# Fitting a Minibinder to a RelE Family Toxin

A phenylalanine set in a lysine-rich helix marked the binding site on the target, a RelE family toxin from a Campylobacterales toxin-antitoxin system. The binder was a 75-residue miniprotein. All structures and binding effects here were computed, reflecting how a model rated each interface, and none was measured.

Target sequence: MSYEVNVVDEFKKDVKKLFKKYKSIKGDILELIEVLEEDYSVGIHLGNDLYKIRVKNSDVGGKSGGYRVIYYTKLSNNSVYLLTIYSKTQKENIDVKILQPIIDKLNKVVDGEG

Starting binder: FAEELKKAIEYYAEVLSMEPNSPAALLINILKEEFEKAEKEGEEKIKEVMKNFEELKSYKEFQKQFKKALKKYNQ

The two are predicted to dock like this:
Amino acid sequence: MSYEVNVVDEFKKDVKKLFKKYKSIKGDILELIEVLEEDYSVGIHLGNDLYKIRVKNSDVGGKSGGYRVIYYTKLSNNSVYLLTIYSKTQKENIDVKILQPIIDKLNKVVDGEG
Amino acid sequence: FAEELKKAIEYYAEVLSMEPNSPAALLINILKEEFEKAEKEGEEKIKEVMKNFEELKSYKEFQKQFKKALKKYNQ
């Protein structure tokens, strides 16, 4: 069974910023999407249906310069939501609590449809 | 030639607006913005956008998402 991968507004903003520096990010994202559609559990589980995964940055020669993507799984509708992406050189860690409003909104949008 | 590229990018963006939260919609809209800048900068920048557009279309995942949006667009 495949999963539908979606992006939220914060992720979109992150990609637009990263694209200014890393023009190959579009391919790196599409490769990630293909992986997550096959198996959402390939990332590191952070609890509360959140995962973190390391993504190759094709524009950086060093292995330490990859991206990190935080995604949320909603298995009741076979969906994965990409919440944020950052380069490791920009941030070491992200406080997943800042993502909770996004998660809450995703769950409220689905309430009316069952 | 630039007009043909513009129309193709705008068509993809219009169709993908049926799936606005898809990764493909995000990526085509970034490319549309790059084309708008390239129009002001000249032919070499337009050719770069064309190469990026062809590369984007070469990804099977992009085509899969486009086809899904196209089904909605044609309803």

Each trial mutated the parent sequence, meaning the best design so far, and was judged against it. Residues belong to the binder unless labelled as the target's.

## Trial 1: E19M, Y59F, E61D

Loop residue E19 lay near the like-charged target E4, and Y59 rested on target G27 and L30. E61, in helix 4, touched target I33. The modelled interface deteriorated sharply. No reliable pose emerged, so no single mutation could be blamed.

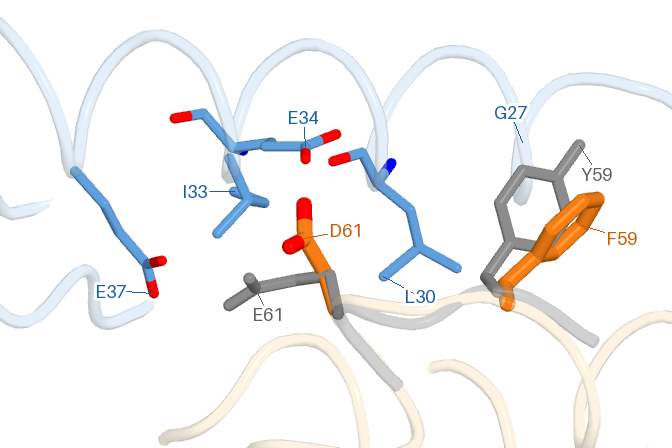
Y59F and E61D overlaid on the parent's pose near target G27, L30 and I33, with old side chains gray, new ones orange and target residues blue. Each close-up shows one of several predicted models, with close polar atoms joined by dashes; the text follows the consensus of the predictions, so the two can differ.

## Trial 2: L27F, N52Q, Y59H

L27, in helix 2, met target K26 and L30; N52, in helix 3, grazed target K26; Y59 covered target G27 and L30. The modelled interface improved, and all three mutations were carried forward.

F27 additionally reached target I29, while H59 retained target L30. The longer Q52 lay against target F19 and hydrogen-bonded to target K26. Fuller packing and the new bond may both have helped.

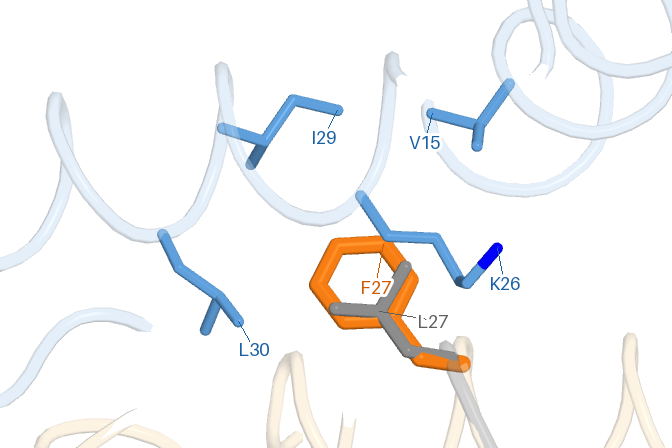
L27F among target V15, K26, I29 and L30.

## Trial 3: I30F

I30, in helix 2, sat against target K16 and F19. With phenylalanine there, the modelled interface deteriorated greatly. The ring kept both partners and added target V15, but probably fitted the space less well than isoleucine.

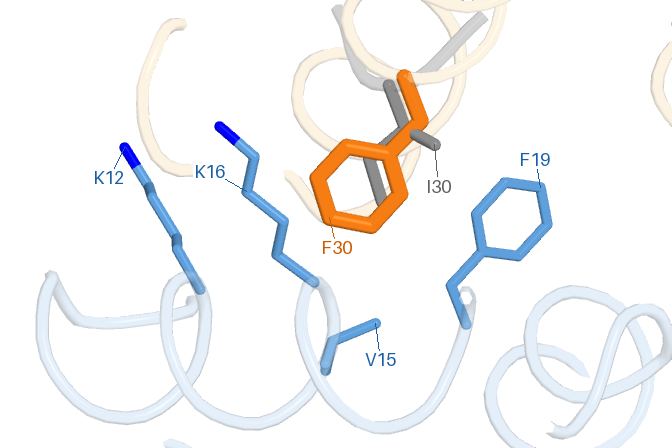
I30F beside target V15, K16 and F19.

## Trial 4: E34K, E61D

E34, in helix 2, leaned on target F19, and E61 on target L30 and I33. The modelled interface deteriorated severely, leaving no dependable pose. E61D had also featured in trial 1, suggesting, without proof, that aspartate was too short for this packing.

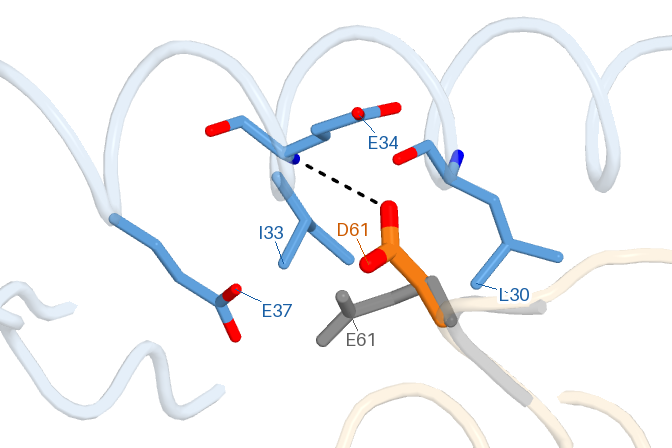
E61D near target L30, I33 and E37.

## Trial 5: F27W

F27 nestled against target K26, I29 and L30. A large deterioration of the modelled interface followed. Tryptophan gained target V15 but lost target L30, and E61 left target I33, as though the bigger ring had displaced the binder.

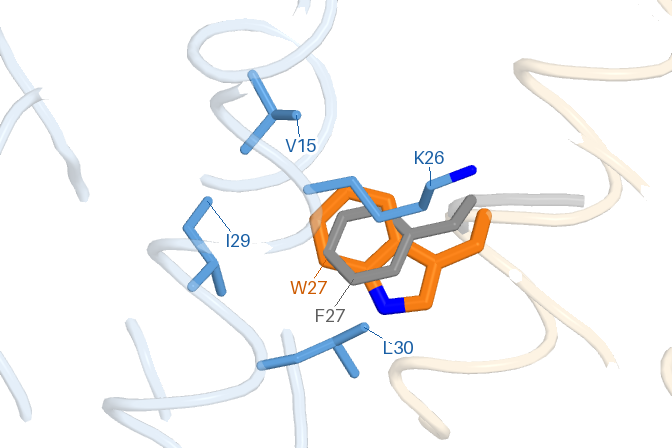
F27W with target V15, K26, I29 and L30.

## Trial 6: F27I, H59D

Both F27 and the loop residue H59 bordered target L30. Replacing them made the modelled interface deteriorate badly, with no convincing pose. Losing a ring at 27 or placing a charge beside the target's leucine could each have been responsible.

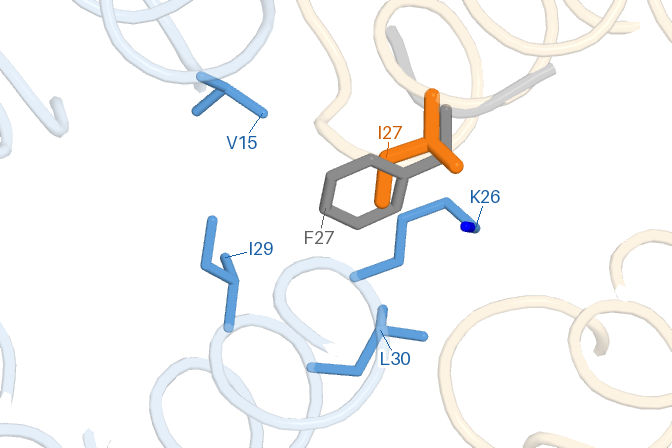
F27I overlaid on the parent's pose near target K26, I29 and L30.

## Trial 7: H59V

The sole partner of H59 was target L30. The modelled interface deteriorated markedly. Valine kept that contact and L56 gained target K26, but P20 lost its backbone hydrogen bond to target K12. The branched side chain may have shifted how the binder sat.

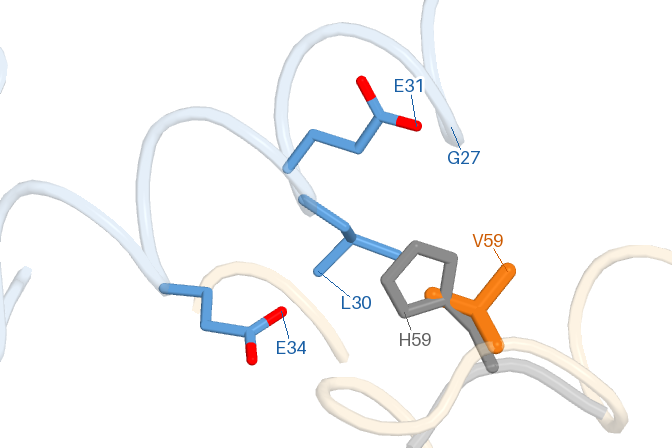
H59V near target G27, L30 and E31.

## Trial 8: E19Y

E19 held its negative charge close to target E4. Here the modelled interface improved, and Y19 joined the parent sequence.

Tyrosine made no lasting target contact, but nearby N21 gained a hydrogen bond to target K12. Relief of repulsion was a plausible cause; E19M had removed the same charge in trial 1, but other mutations obscured its effect.

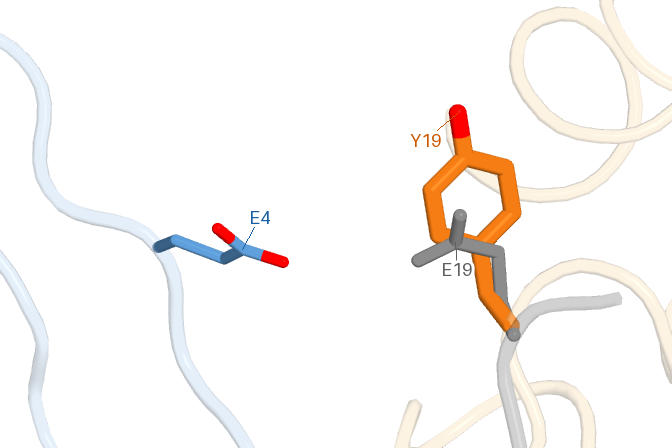
E19Y near target E4.

## Trial 9: F27W, K64R

F27 contacted target K26, I29 and L30, while K64, in helix 4, formed a salt bridge with target E37. The modelled interface deteriorated steeply. Arginine preserved the bridge, and tryptophan added target V15 and I25. Given trial 5, the oversized ring was the likelier cause, despite its extra contacts.

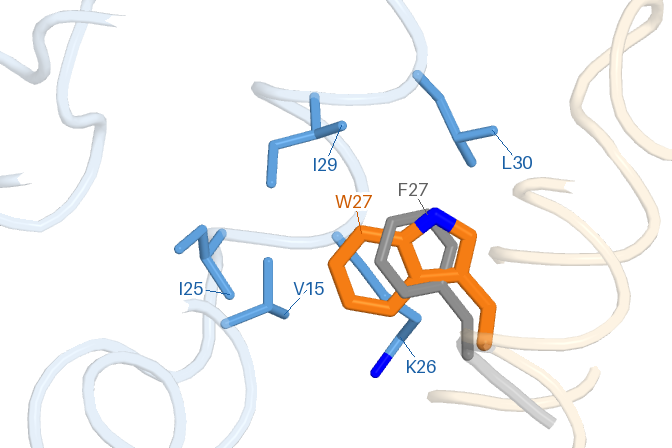
F27W among target V15, I25, K26, I29 and L30.

## Trial 10: P23Y, L26I, L31E

Along helix 2, P23 touched target I33, L26 lay among target V7, F11, K12 and V15, and L31 brushed target K26. The modelled interface deteriorated substantially.

Y23 added target L30 and E31 formed a salt bridge with target K26, but Q52 lost its hydrogen bond to that lysine. I26 no longer reached target F11 or V15. These losses perhaps outweighed the gains.

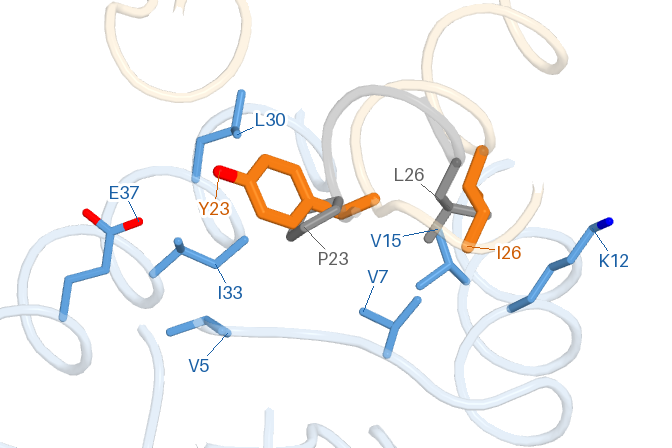
P23Y and L26I near target V7, K12, V15, L30 and I33.

## Trial 11: K32I, Q52L, Q65E

K32 had no regular partner, and Q65 skimmed target I33 and E37. Q52 touched target F19 and hydrogen-bonded to target K26 and the backbone of target K23. The modelled interface deteriorated.

I32 remained uninvolved, leucine could make neither hydrogen bond, and E65 brought negative charge near target E37. Either of the latter two changes could have hurt.

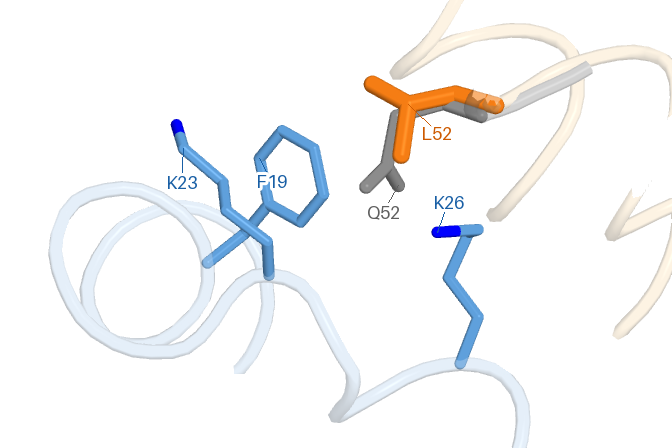
Q52L beside target F19, K23 and K26.

## Trial 12: F27N, Q52E

F27 and Q52 shared target K26, and also touched target I29 and L30, and target F19 and K23, respectively. The modelled interface deteriorated heavily. N27 hydrogen-bonded to the backbone of target K26, and E52 formed a salt bridge with its side chain. These bonds apparently could not replace the lost nonpolar contacts.

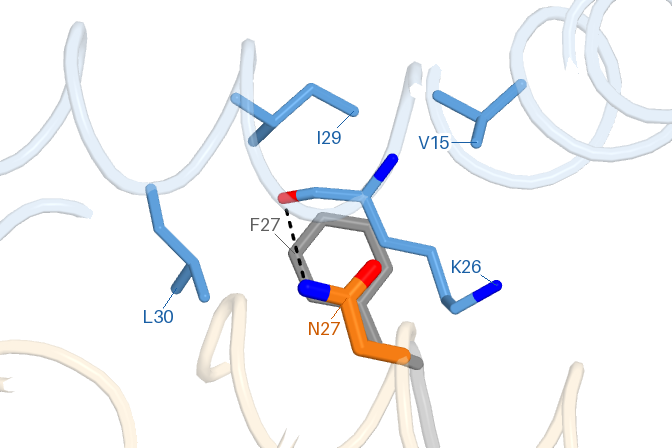
F27N near target K26, I29 and L30.

## Trial 13: N21F, S22Q, I30N

Loop residue N21 hydrogen-bonded to target V7 and K12, S22 grazed target N6 and V7, and I30 met target K16 and F19. The modelled interface deteriorated drastically.

F21 kept only the backbone-to-backbone bond with target V7, which needs no particular side chain. Q22 and N30 made just glancing contacts, and Q52 lost its bond to target K26. Several losses probably contributed.

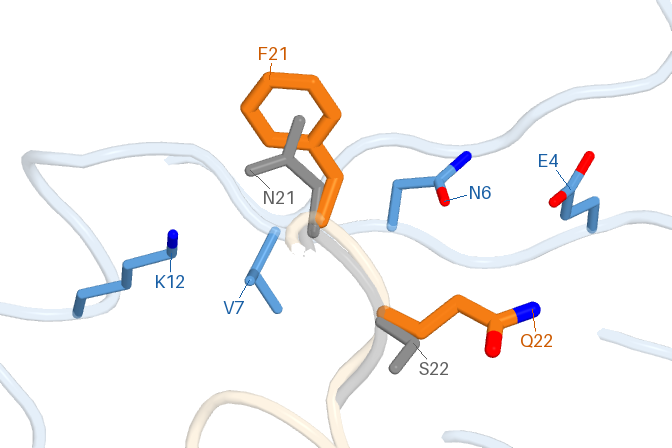
N21F and S22Q near target N6, V7 and K12.

## Trial 14: K60P

K60, in helix 4, had no persistent target contact. The modelled interface was essentially unchanged, and the parent sequence stood. Proline merely brushed target E34, and was perhaps tolerated because a helix's first turn needs fewer backbone hydrogen-bond donors.

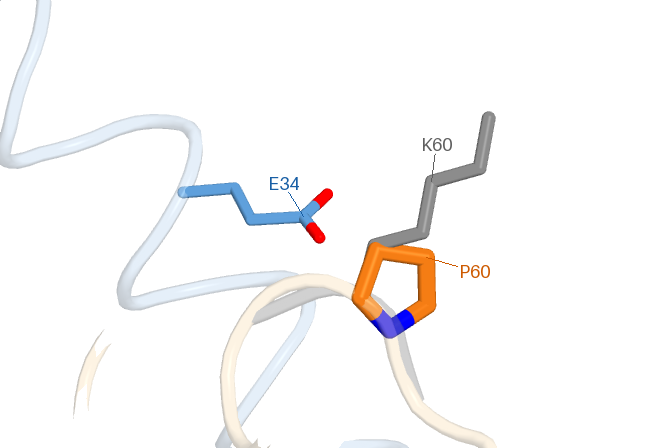
K60P near target E34.

## Trial 15: I30V, E33K, E55Q

I30 touched target K16 and F19, E33 formed a salt bridge with target K16, and E55 had no steady partner. The modelled interface deteriorated strongly.

The binder shifted, V30 retained only target F19, and neither K33 nor Q55 engaged the target. Shortening one side chain and reversing another's charge likely cost the hold on target K16.

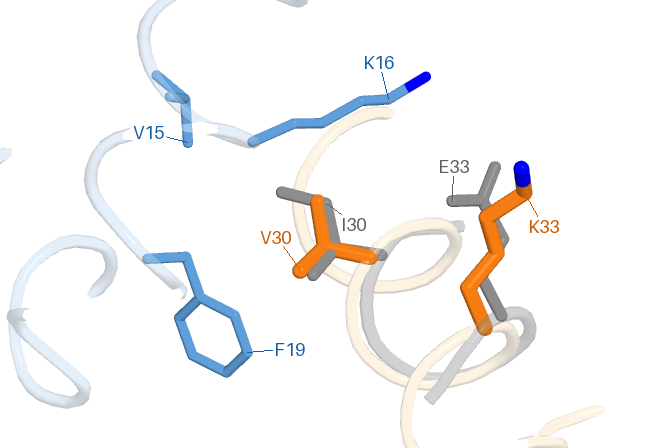
I30V and E33K near target V15, K16 and F19.

## Trial 16: F1M, A8S

Neither the terminal F1 nor A8, in helix 1, made sustained target contact. The modelled interface improved, and both mutations entered the parent sequence. M1 and S8 also lacked partners, so the contacts did not explain the gain.

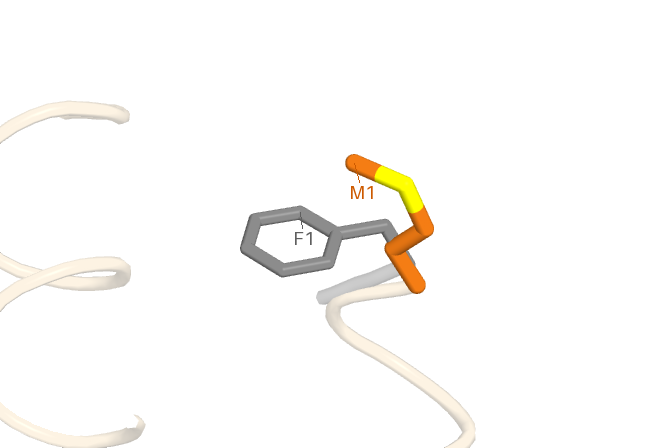
F1M, with no target residue close enough to draw.

## Trial 17: P23V, E34K

P23 rested on target I33, and E34 on target F19. The modelled interface deteriorated.

V23 added target I29 and L30, while K34 kept target F19 but approached the positive target K23. L26 lost target V7, F27 traded target L30 for target V15 and I25, and Q52 lost its bond to target K23. Repulsion or rearranged packing may have been responsible.

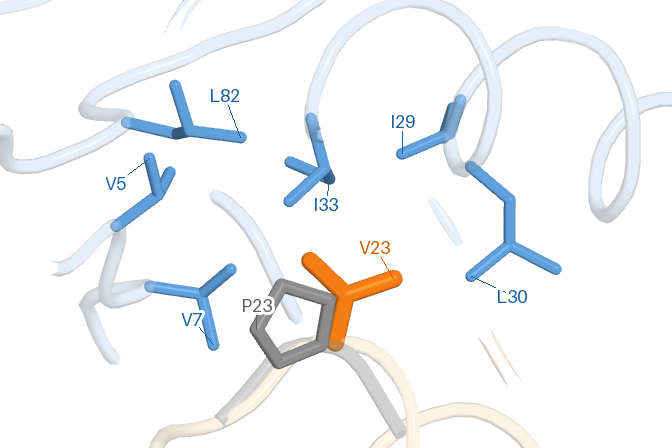
P23V near target I29, L30 and I33.

## Trial 18: F27N

The F27 ring spanned target K26, I29 and L30. With asparagine alone substituted, the modelled interface deteriorated profoundly, and no trustworthy pose remained. A small polar residue seemed unsuited to this largely nonpolar patch.

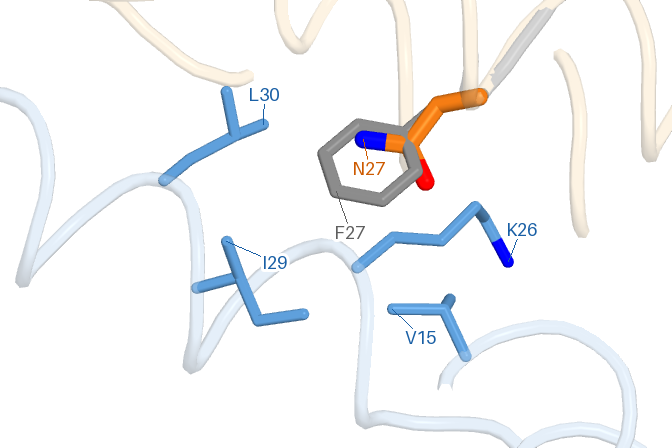
F27N overlaid on the parent's pose near target K26, I29 and L30.

## The resulting design

The best design came from trial 16 and carried F1M, A8S, E19Y, L27F, N52Q and Y59H. Its interface was confidently predicted and greatly improved over the starting model.

Final binder: MAEELKKSIEYYAEVLSMYPNSPAALFINILKEEFEKAEKEGEEKIKEVMKQFEELKSHKEFQKQFKKALKKYNQ

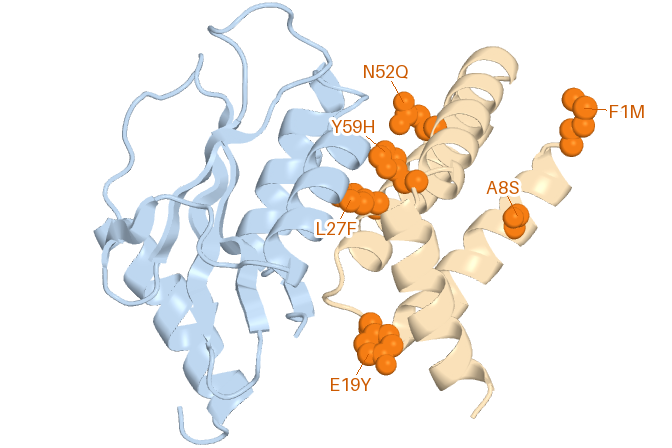
The whole final complex, with the target pale blue, the binder pale orange and side chains differing from the start as orange spheres.

## What the predictions favored

The predictions favored well-fitted nonpolar side chains along helix 2: L26 against target V7, F11, K12 and V15; F27 against target K26, I29 and L30; and I30 against target K16 and F19. Single mutations argued against tryptophan or asparagine at 27, phenylalanine at 30, and valine in place of H59 beside target L30.

Around this core, they favored polar partners for the target's charges: N21 for target K12, E33 for target K16, Q52 for target K26 and K64 for target E37. P23 and E61 covered target I33. These preferences were less certain, since these positions changed only in combination.

The models also suggested avoiding glutamate at 19 near target E4 and, more tentatively, lysine at 33 or 34 and aspartate at 61. Additional contacts alone did not ensure better predicted binding; side-chain shape and charge had to suit the site.